Single substitutions in a minibinder against a YbaB/EbfC family protein

Target sequence: MLDSLKMAGTLAGLMKNKEGLKKAGERVKHRLSEIRVVGQAGAGAVRVTVDGKMHVHAVELMPALATHLTSDPAGRAMAESLIAEATNDAIGKAQVLAQKEIQKEAEALGLPAIPGLEGLLGS

Starting binder sequence: SPYAAFDASLDRPPSDTNVSDDEIAEAAEIRSEAINGDDPALREELRRLLLALRDGTMSPADRREYKRLMRRVYRAVVDEFLDAIFHN

Modelled complex:
Amino acid sequence: MLDSLKMAGTLAGLMKNKEGLKKAGERVKHRLSEIRVVGQAGAGAVRVTVDGKMHVHAVELMPALATHLTSDPAGRAMAESLIAEATNDAIGKAQVLAQKEIQKEAEALGLPAIPGLEGLLGS
Amino acid sequence: SPYAAFDASLDRPPSDTNVSDDEIAEAAEIRSEAINGDDPALREELRRLLLALRDGTMSPADRREYKRLMRRVYRAVVDEFLDAIFHN
Repeated sequence: MLDSLKMAGTLAGLMKNKEGLKKAGERVKHRLSEIRVVGQAGAGAVRVTVDGKMHVHAVELMPALATHLTSDPAGRAMAESLIAEATNDAIGKAQVLAQKEIQKEAEALGLPAIPGLEGLLGS
Repeated sequence: SPYAAFDASLDRPPSDTNVSDDEIAEAAEIRSEAINGDDPALREELRRLLLALRDGTMSPADRREYKRLMRRVYRAVVDEFLDAIFHN
């Protein structure tokens, strides 16, 4: 843990080397795009795959659930609800991993915990 | 608090005060630029605060002002880093 004067020096050094800050951020951005996380709902009836940048790569439905999408309004509403739940589960898991990646790089730069990061990534 | 770890770092007294007046002046310039560009009054205030920190003469009011200003510098660094991650 840096003392008050050394922390000031660390911040000054980083402000003088904005290209290094940019490269560090780009390293994290790349690692986030490579992460794959699966969220699920309905005991696995719906699985949603997202990356660390919160992009959805796949939505998978078990055949029995897919049949409900075309059968009646209540069945369709249930299936749609499970898709939303699985998506939110995936996003929540991805937010945790993204926060860890960002904090790890910040630590490598000599920074303490980034203020407000958890709120920035989600709520 | 979102600044708790940073604030704790600012509460620690300097372990090494072998820092010249010129080094302090440079540090004040870099920090004032991070907060508000070409602002001579801010630069002089930061210089005064950094000298007081090194010399152990910082008042409680000065310490509050120093923390306020250092949080702004820290925010600027963090924003630069985060912009590189989330820039489209």

The target was a YbaB/EbfC family nucleoid-associated protein from Phycisphaerales. The site comprised its N-terminal residues, a helical stretch running to Leu32, and a C-terminal region that included the loop from Leu111 to Gly116. The 88-residue binder met the target's N-terminus mainly with its first helix and the following loop, and laid its fourth helix across a largely nonpolar surface. All structures and binding effects described here were computed, and none was measured. Each mutant was compared with the parent sequence, meaning the best design up to that point.

1. Y66F improved predicted binding and became the parent sequence. Tyr66, in the binder's fourth helix, had only grazed target Ser4 and Ala8, and Phe66 made no consistent contact with the target. Elsewhere, binder Ala8 gained a contact with target Met1. Removing the hydroxyl may have let the neighbouring structure settle differently, but the contacts did not explain the gain.

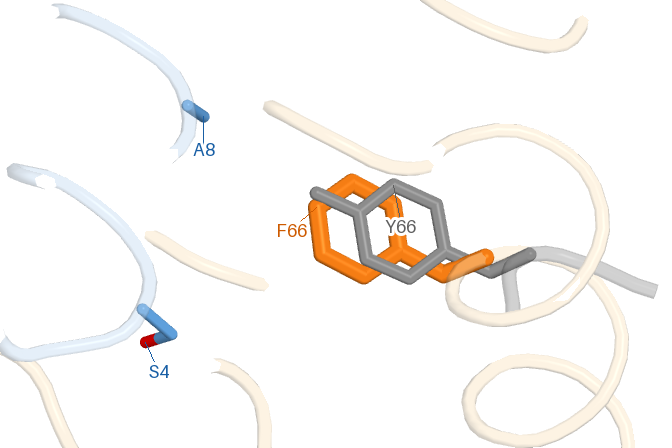
Y66F beside target Ser4 and Ala8, with the old side chain in gray, the new one in orange and target residues in blue. Throughout, dashed lines are the polar contacts of just the one model drawn; some don't hold up in repeat predictions, and the text doesn't count them.

2. With S9N, predicted affinity increased, and the substitution was carried forward. In the first helix, Asn9 kept both hydrogen bonds that Ser9 had made, one to the backbone of target Leu2 and one between its own backbone and that of target Ser4. It lay against target Leu2 and Met7 instead of Met1 and Met7, while binder Ile30 picked up target Met15. The short amide may have fitted the target's N-terminus more closely while preserving the hydrogen bonding.

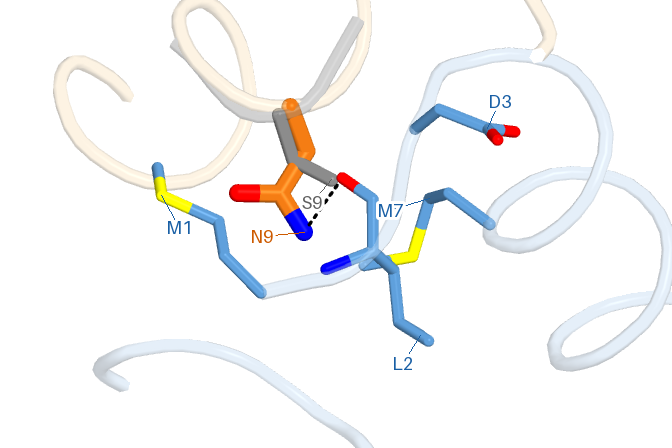
S9N with target Met1, Leu2, Asp3 and Met7.

3. The P14F mutant was a far poorer predicted binder. Both proline and phenylalanine at this loop position touched target Leu5. However, binder Asn9 and Arg12 lost their backbone-to-backbone hydrogen bonds with target Ser4, and Arg12 lost contact with target Asp3. Proline restricts the backbone, so a bulky, more flexible replacement probably disturbed the loop that held the target's N-terminus.

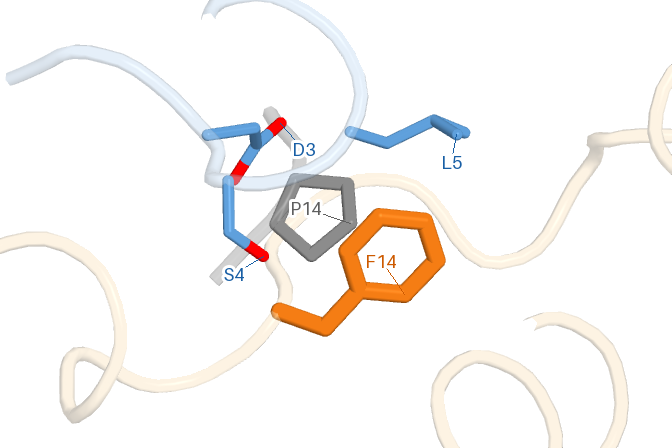
P14F with target Asp3, Ser4 and Leu5.

4. Y74S made the modelled interaction much weaker. From the fourth helix, Tyr74 had rested against target Leu11, Leu111, Pro112 and Pro115 and hydrogen-bonded to the backbone of Pro112 and Ala113. Ser74 only brushed Leu11. Binder Val77 also lost target Leu11 and Arg75 lost its hydrogen bond to target Pro115, although Leu10 and Val78 gained contacts. A small polar side chain apparently left a nonpolar space unfilled.

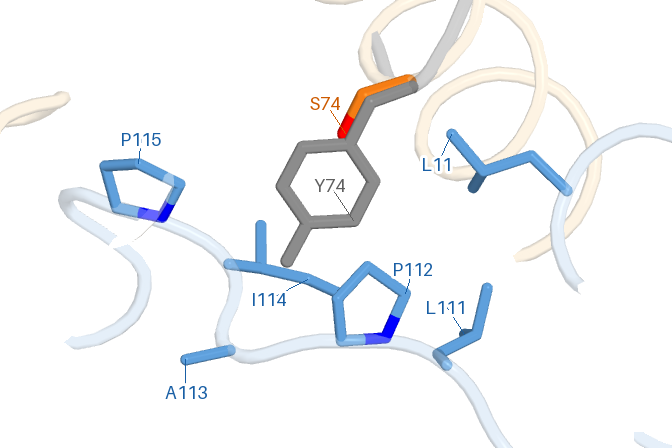
Y74S with target Leu11 and the loop from Leu111 to Pro115.

5. Predicted binding was sharply reduced by A84N. Ala84, late in the fourth helix, had sat against target Lys22 and Gly25. Asn84 kept Lys22 and added a hydrogen bond to the backbone of target Leu21, but lost Gly25. Glycine lets a neighbouring helix approach closely, and the larger polar side chain probably spoiled that fit by more than a hydrogen bond could repay.

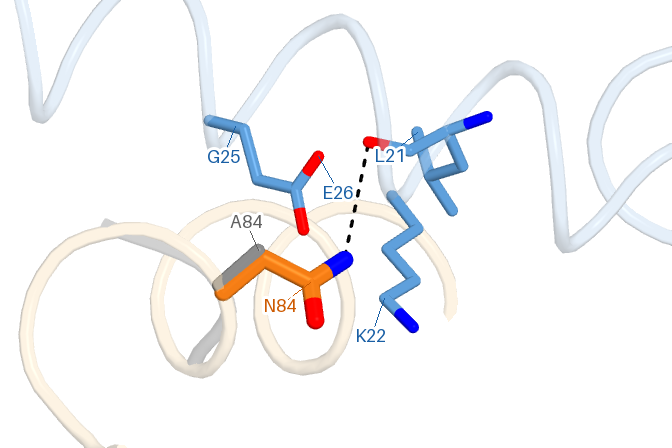
A84N with target Leu21, Lys22, Gly25 and Glu26.

6. The L53Q mutant was much less likely to bind, by the model. Leu53, in the third helix, had nestled against target Ser4 and Leu5, whereas Gln53 offered only a hydrogen bond to Ser4. Binder Arg12 lost target Asp3 and its backbone-to-backbone bond with Ser4, and Phe6 lost target Pro112. The leucine seemed to provide nonpolar support for the target's N-terminus that an amide could not.

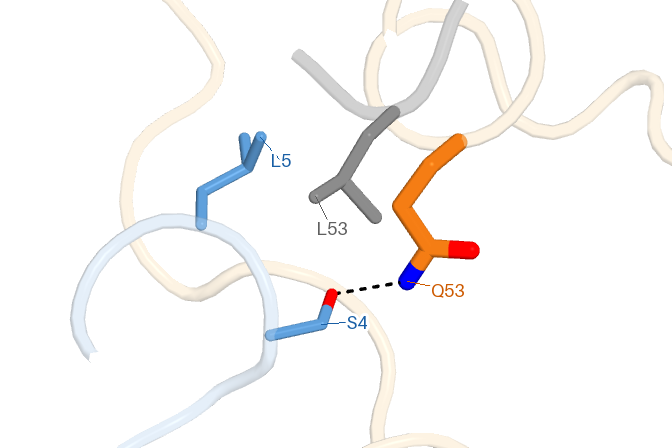
L53Q with target Ser4 and Leu5.

7. With N9Q, predicted affinity decreased. Gln9 retained the backbone pairing with target Ser4, but gave up the hydrogen bond to Leu2 and the contacts with Leu2 and Met7, touching target Pro112 instead. One extra methylene may have carried the amide past the position that the shorter serine and asparagine both reached.

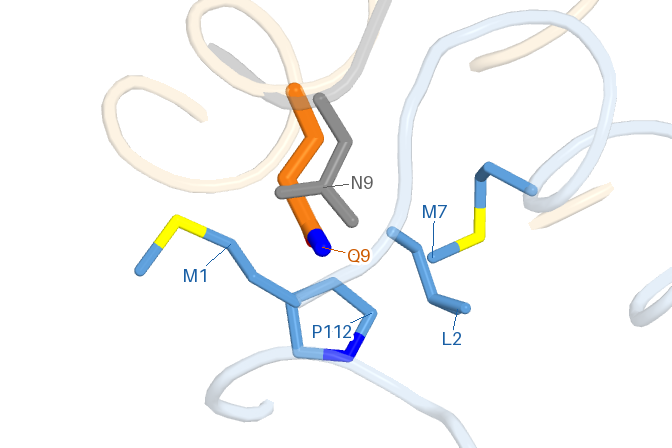
N9Q with target Met1, Leu2, Met7 and Pro112.

8. R31Q gave a better predicted binder, which became the parent sequence. In the second helix, Arg31 had touched target Ala8 and hydrogen-bonded to its backbone. Gln31 kept just the hydrogen bond, and binder Met70 came into contact with that alanine. A shorter, neutral side chain may have suited this uncharged patch and left room for the methionine.

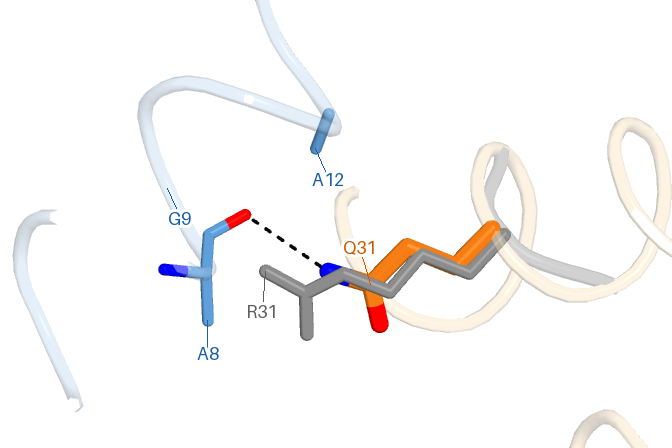
R31Q with target Ala8, Gly9 and Ala12.

9. I85V left predicted binding essentially unchanged, and the parent sequence was kept. Near the end of the fourth helix, valine met target Gly25, Val28 and Ile102 just as isoleucine had, though the backbone hydrogen bond to target Lys53 disappeared. Binder Val19 gained target Leu5, and Phe81 lost target Ala106. Either branched nonpolar side chain appeared adequate here.

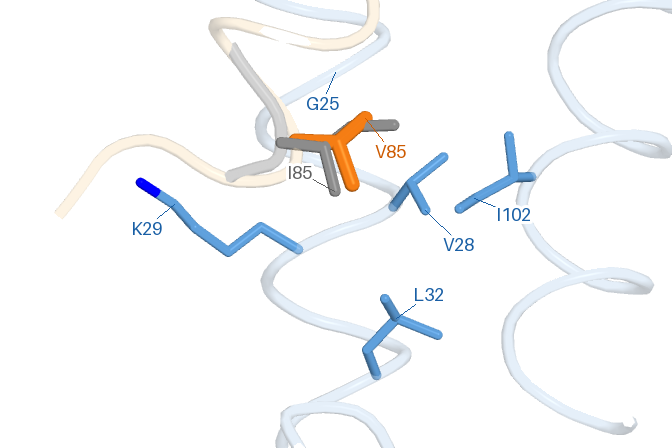
I85V with target Gly25, Val28, Lys29, Leu32 and Ile102.

10. With Y74I, the modelled interaction stayed about as strong, and the mutant was not adopted. Ile74 preserved the tyrosine's contacts with target Leu11, Leu111, Pro112 and Pro115, without its hydrogen bonds, while binder Val77 lost target Leu11. Set beside Y74S, this suggested that nonpolar bulk mattered more than the ring or its hydroxyl.

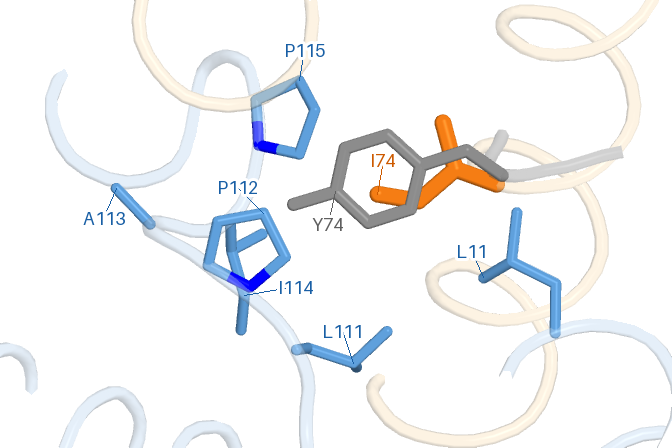
Y74I with target Leu11 and the loop from Leu111 to Pro115.

11. L10S had little effect on predicted affinity and was set aside. Leu10, in the first helix, had lightly touched target Ser4 and Met7, and Ser10 held no lasting contact. Binder Phe6 lost target Pro112, and Asn9 lost its hydrogen bonds to target Leu2 and Ser4. The contacts did not explain why these losses were tolerated, which cautioned against crediting too much to any one bond from Asn9.

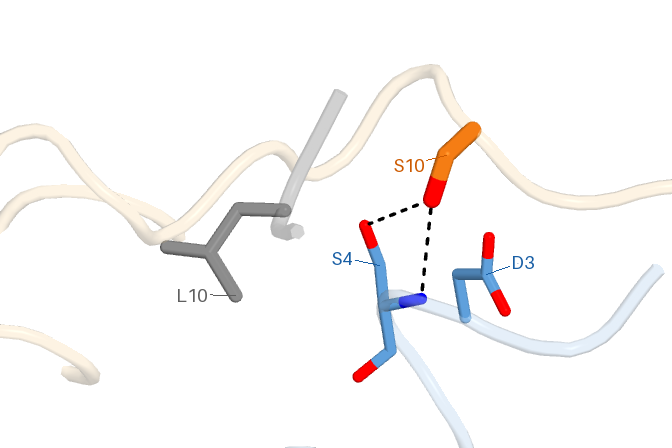
L10S with target Asp3 and Ser4, showing the old binder laid onto the new pose.

12. The R75I mutant was about as likely to bind as the parent sequence, by the model, and did not replace it. Arg75, in the fourth helix, had hydrogen-bonded to the backbone of target Pro115, whereas Ile75 had no regular partner on the target. That bond appeared dispensable, perhaps because water competes well for such polar groups.

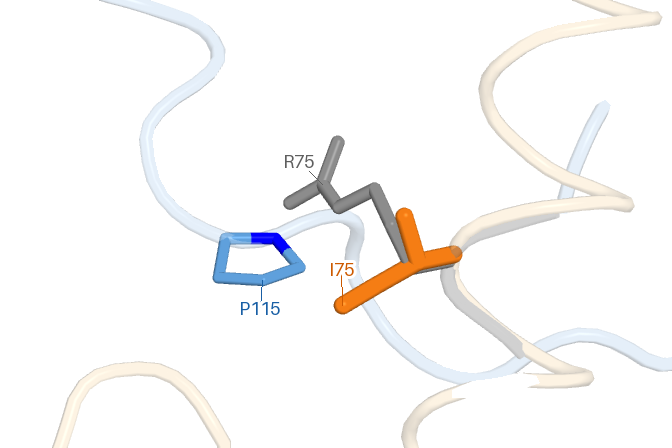
R75I with target Pro115.

13. Predicted binding was effectively unchanged by R12L, so arginine stayed. Leu12 reproduced the contacts with target Met1 and Asp3 and the backbone hydrogen bonds to Ser4. This loop position seemed to work through its main chain and the nonpolar part of its side chain, with no need for a positive charge despite the nearby aspartate.

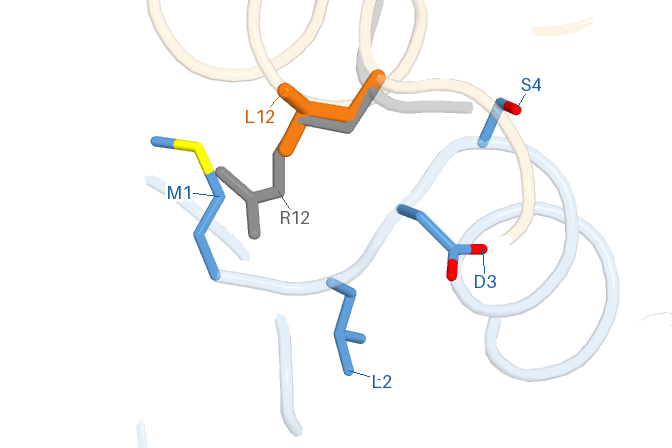
R12L with target Met1, Leu2, Asp3 and Ser4.

14. P2K produced a comparable predicted binder and was not carried forward. At the binder's N-terminus, lysine leaned on target Pro115 as proline had. The methylenes of lysine could presumably supply the same modest contact, and rigidity seemed less important here than at binder Pro14.

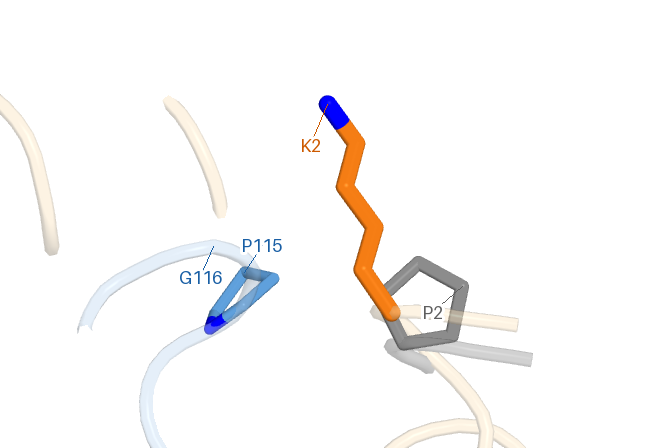
P2K with target Pro115 and Gly116.

15. For Y74L, predicted affinity remained about level, and tyrosine was retained. Leu74 touched target Leu11 and Pro115 but lost Leu111, Pro112 and the hydrogen bonds to the loop backbone. Tyrosine, isoleucine and leucine all bridged Leu11 and Pro115, whereas serine did not, so spanning that gap was plausibly the main requirement.

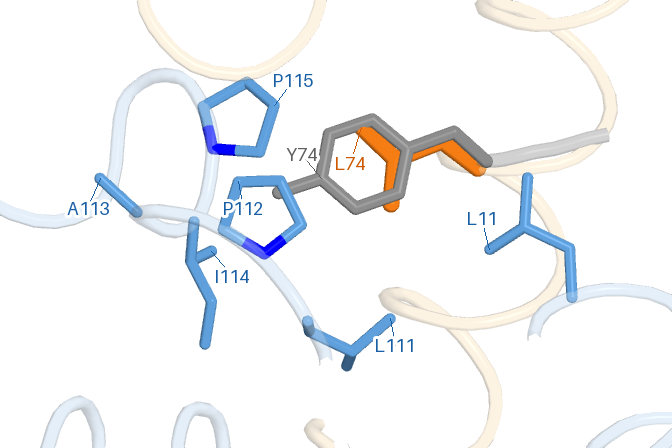
Y74L with target Leu11 and the loop from Leu111 to Pro115.

16. A34V left the modelled interaction much as it was, and the parent sequence stood. Valine, like alanine, met target Met15 from the second helix. Binder Val19 gained target Leu5, while Val77 lost target Leu14 and Arg75 lost its bond to target Pro115. The flexible methionine probably accommodated the extra bulk without benefiting from it.

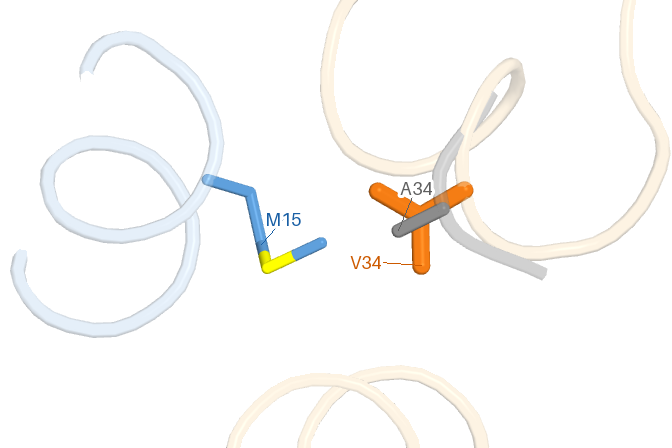
A34V with target Met15.

The best design overall was mutant 8, which carried Y66F, S9N and R31Q. It was a far better predicted binder than the starting design, and its interface was modelled with confidence.

Final binder sequence: SPYAAFDANLDRPPSDTNVSDDEIAEAAEIQSEAINGDDPALREELRRLLLALRDGTMSPADRREFKRLMRRVYRAVVDEFLDAIFHN

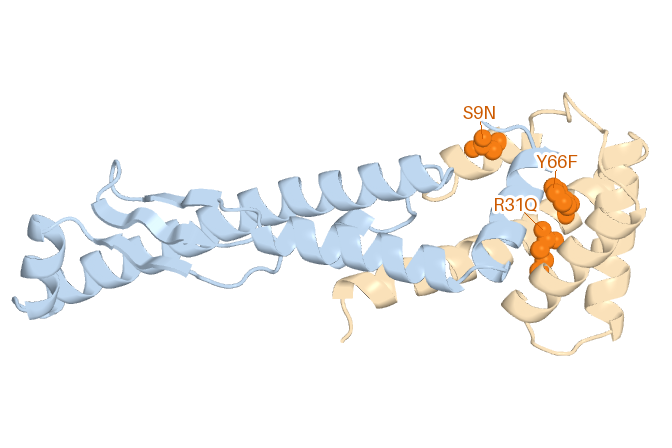
The whole final complex, with the target in pale blue, the binder in pale orange and the side chains that differ from the start as orange spheres.

Against this target, the predictions favored a largely nonpolar face on the binder's fourth helix. Position 74 needed a sizeable hydrophobic side chain between target Leu11 and Pro115, and tyrosine, isoleucine and leucine all served. Position 84 favored a small alanine against target Gly25, and position 85 accepted isoleucine or valine. Binder Val77, Phe81 and Phe86 also made broad nonpolar contacts, though they were never varied.

Around the target's N-terminal residues, the predictions favored proline at binder position 14, leucine at 53, asparagine at 9 and neutral glutamine at 31, with phenylalanine over tyrosine at 66 for reasons that remained unclear. Positions 2, 10, 12, 34 and 75 each tolerated the one substitution tried. The changes to avoid were a small polar residue at 74, a polar amide at 53 or 84, an aromatic replacement for Pro14, and a longer side chain at 9. At both 53 and 84, a new hydrogen bond did not make up for the loss of a close nonpolar fit in the predictions.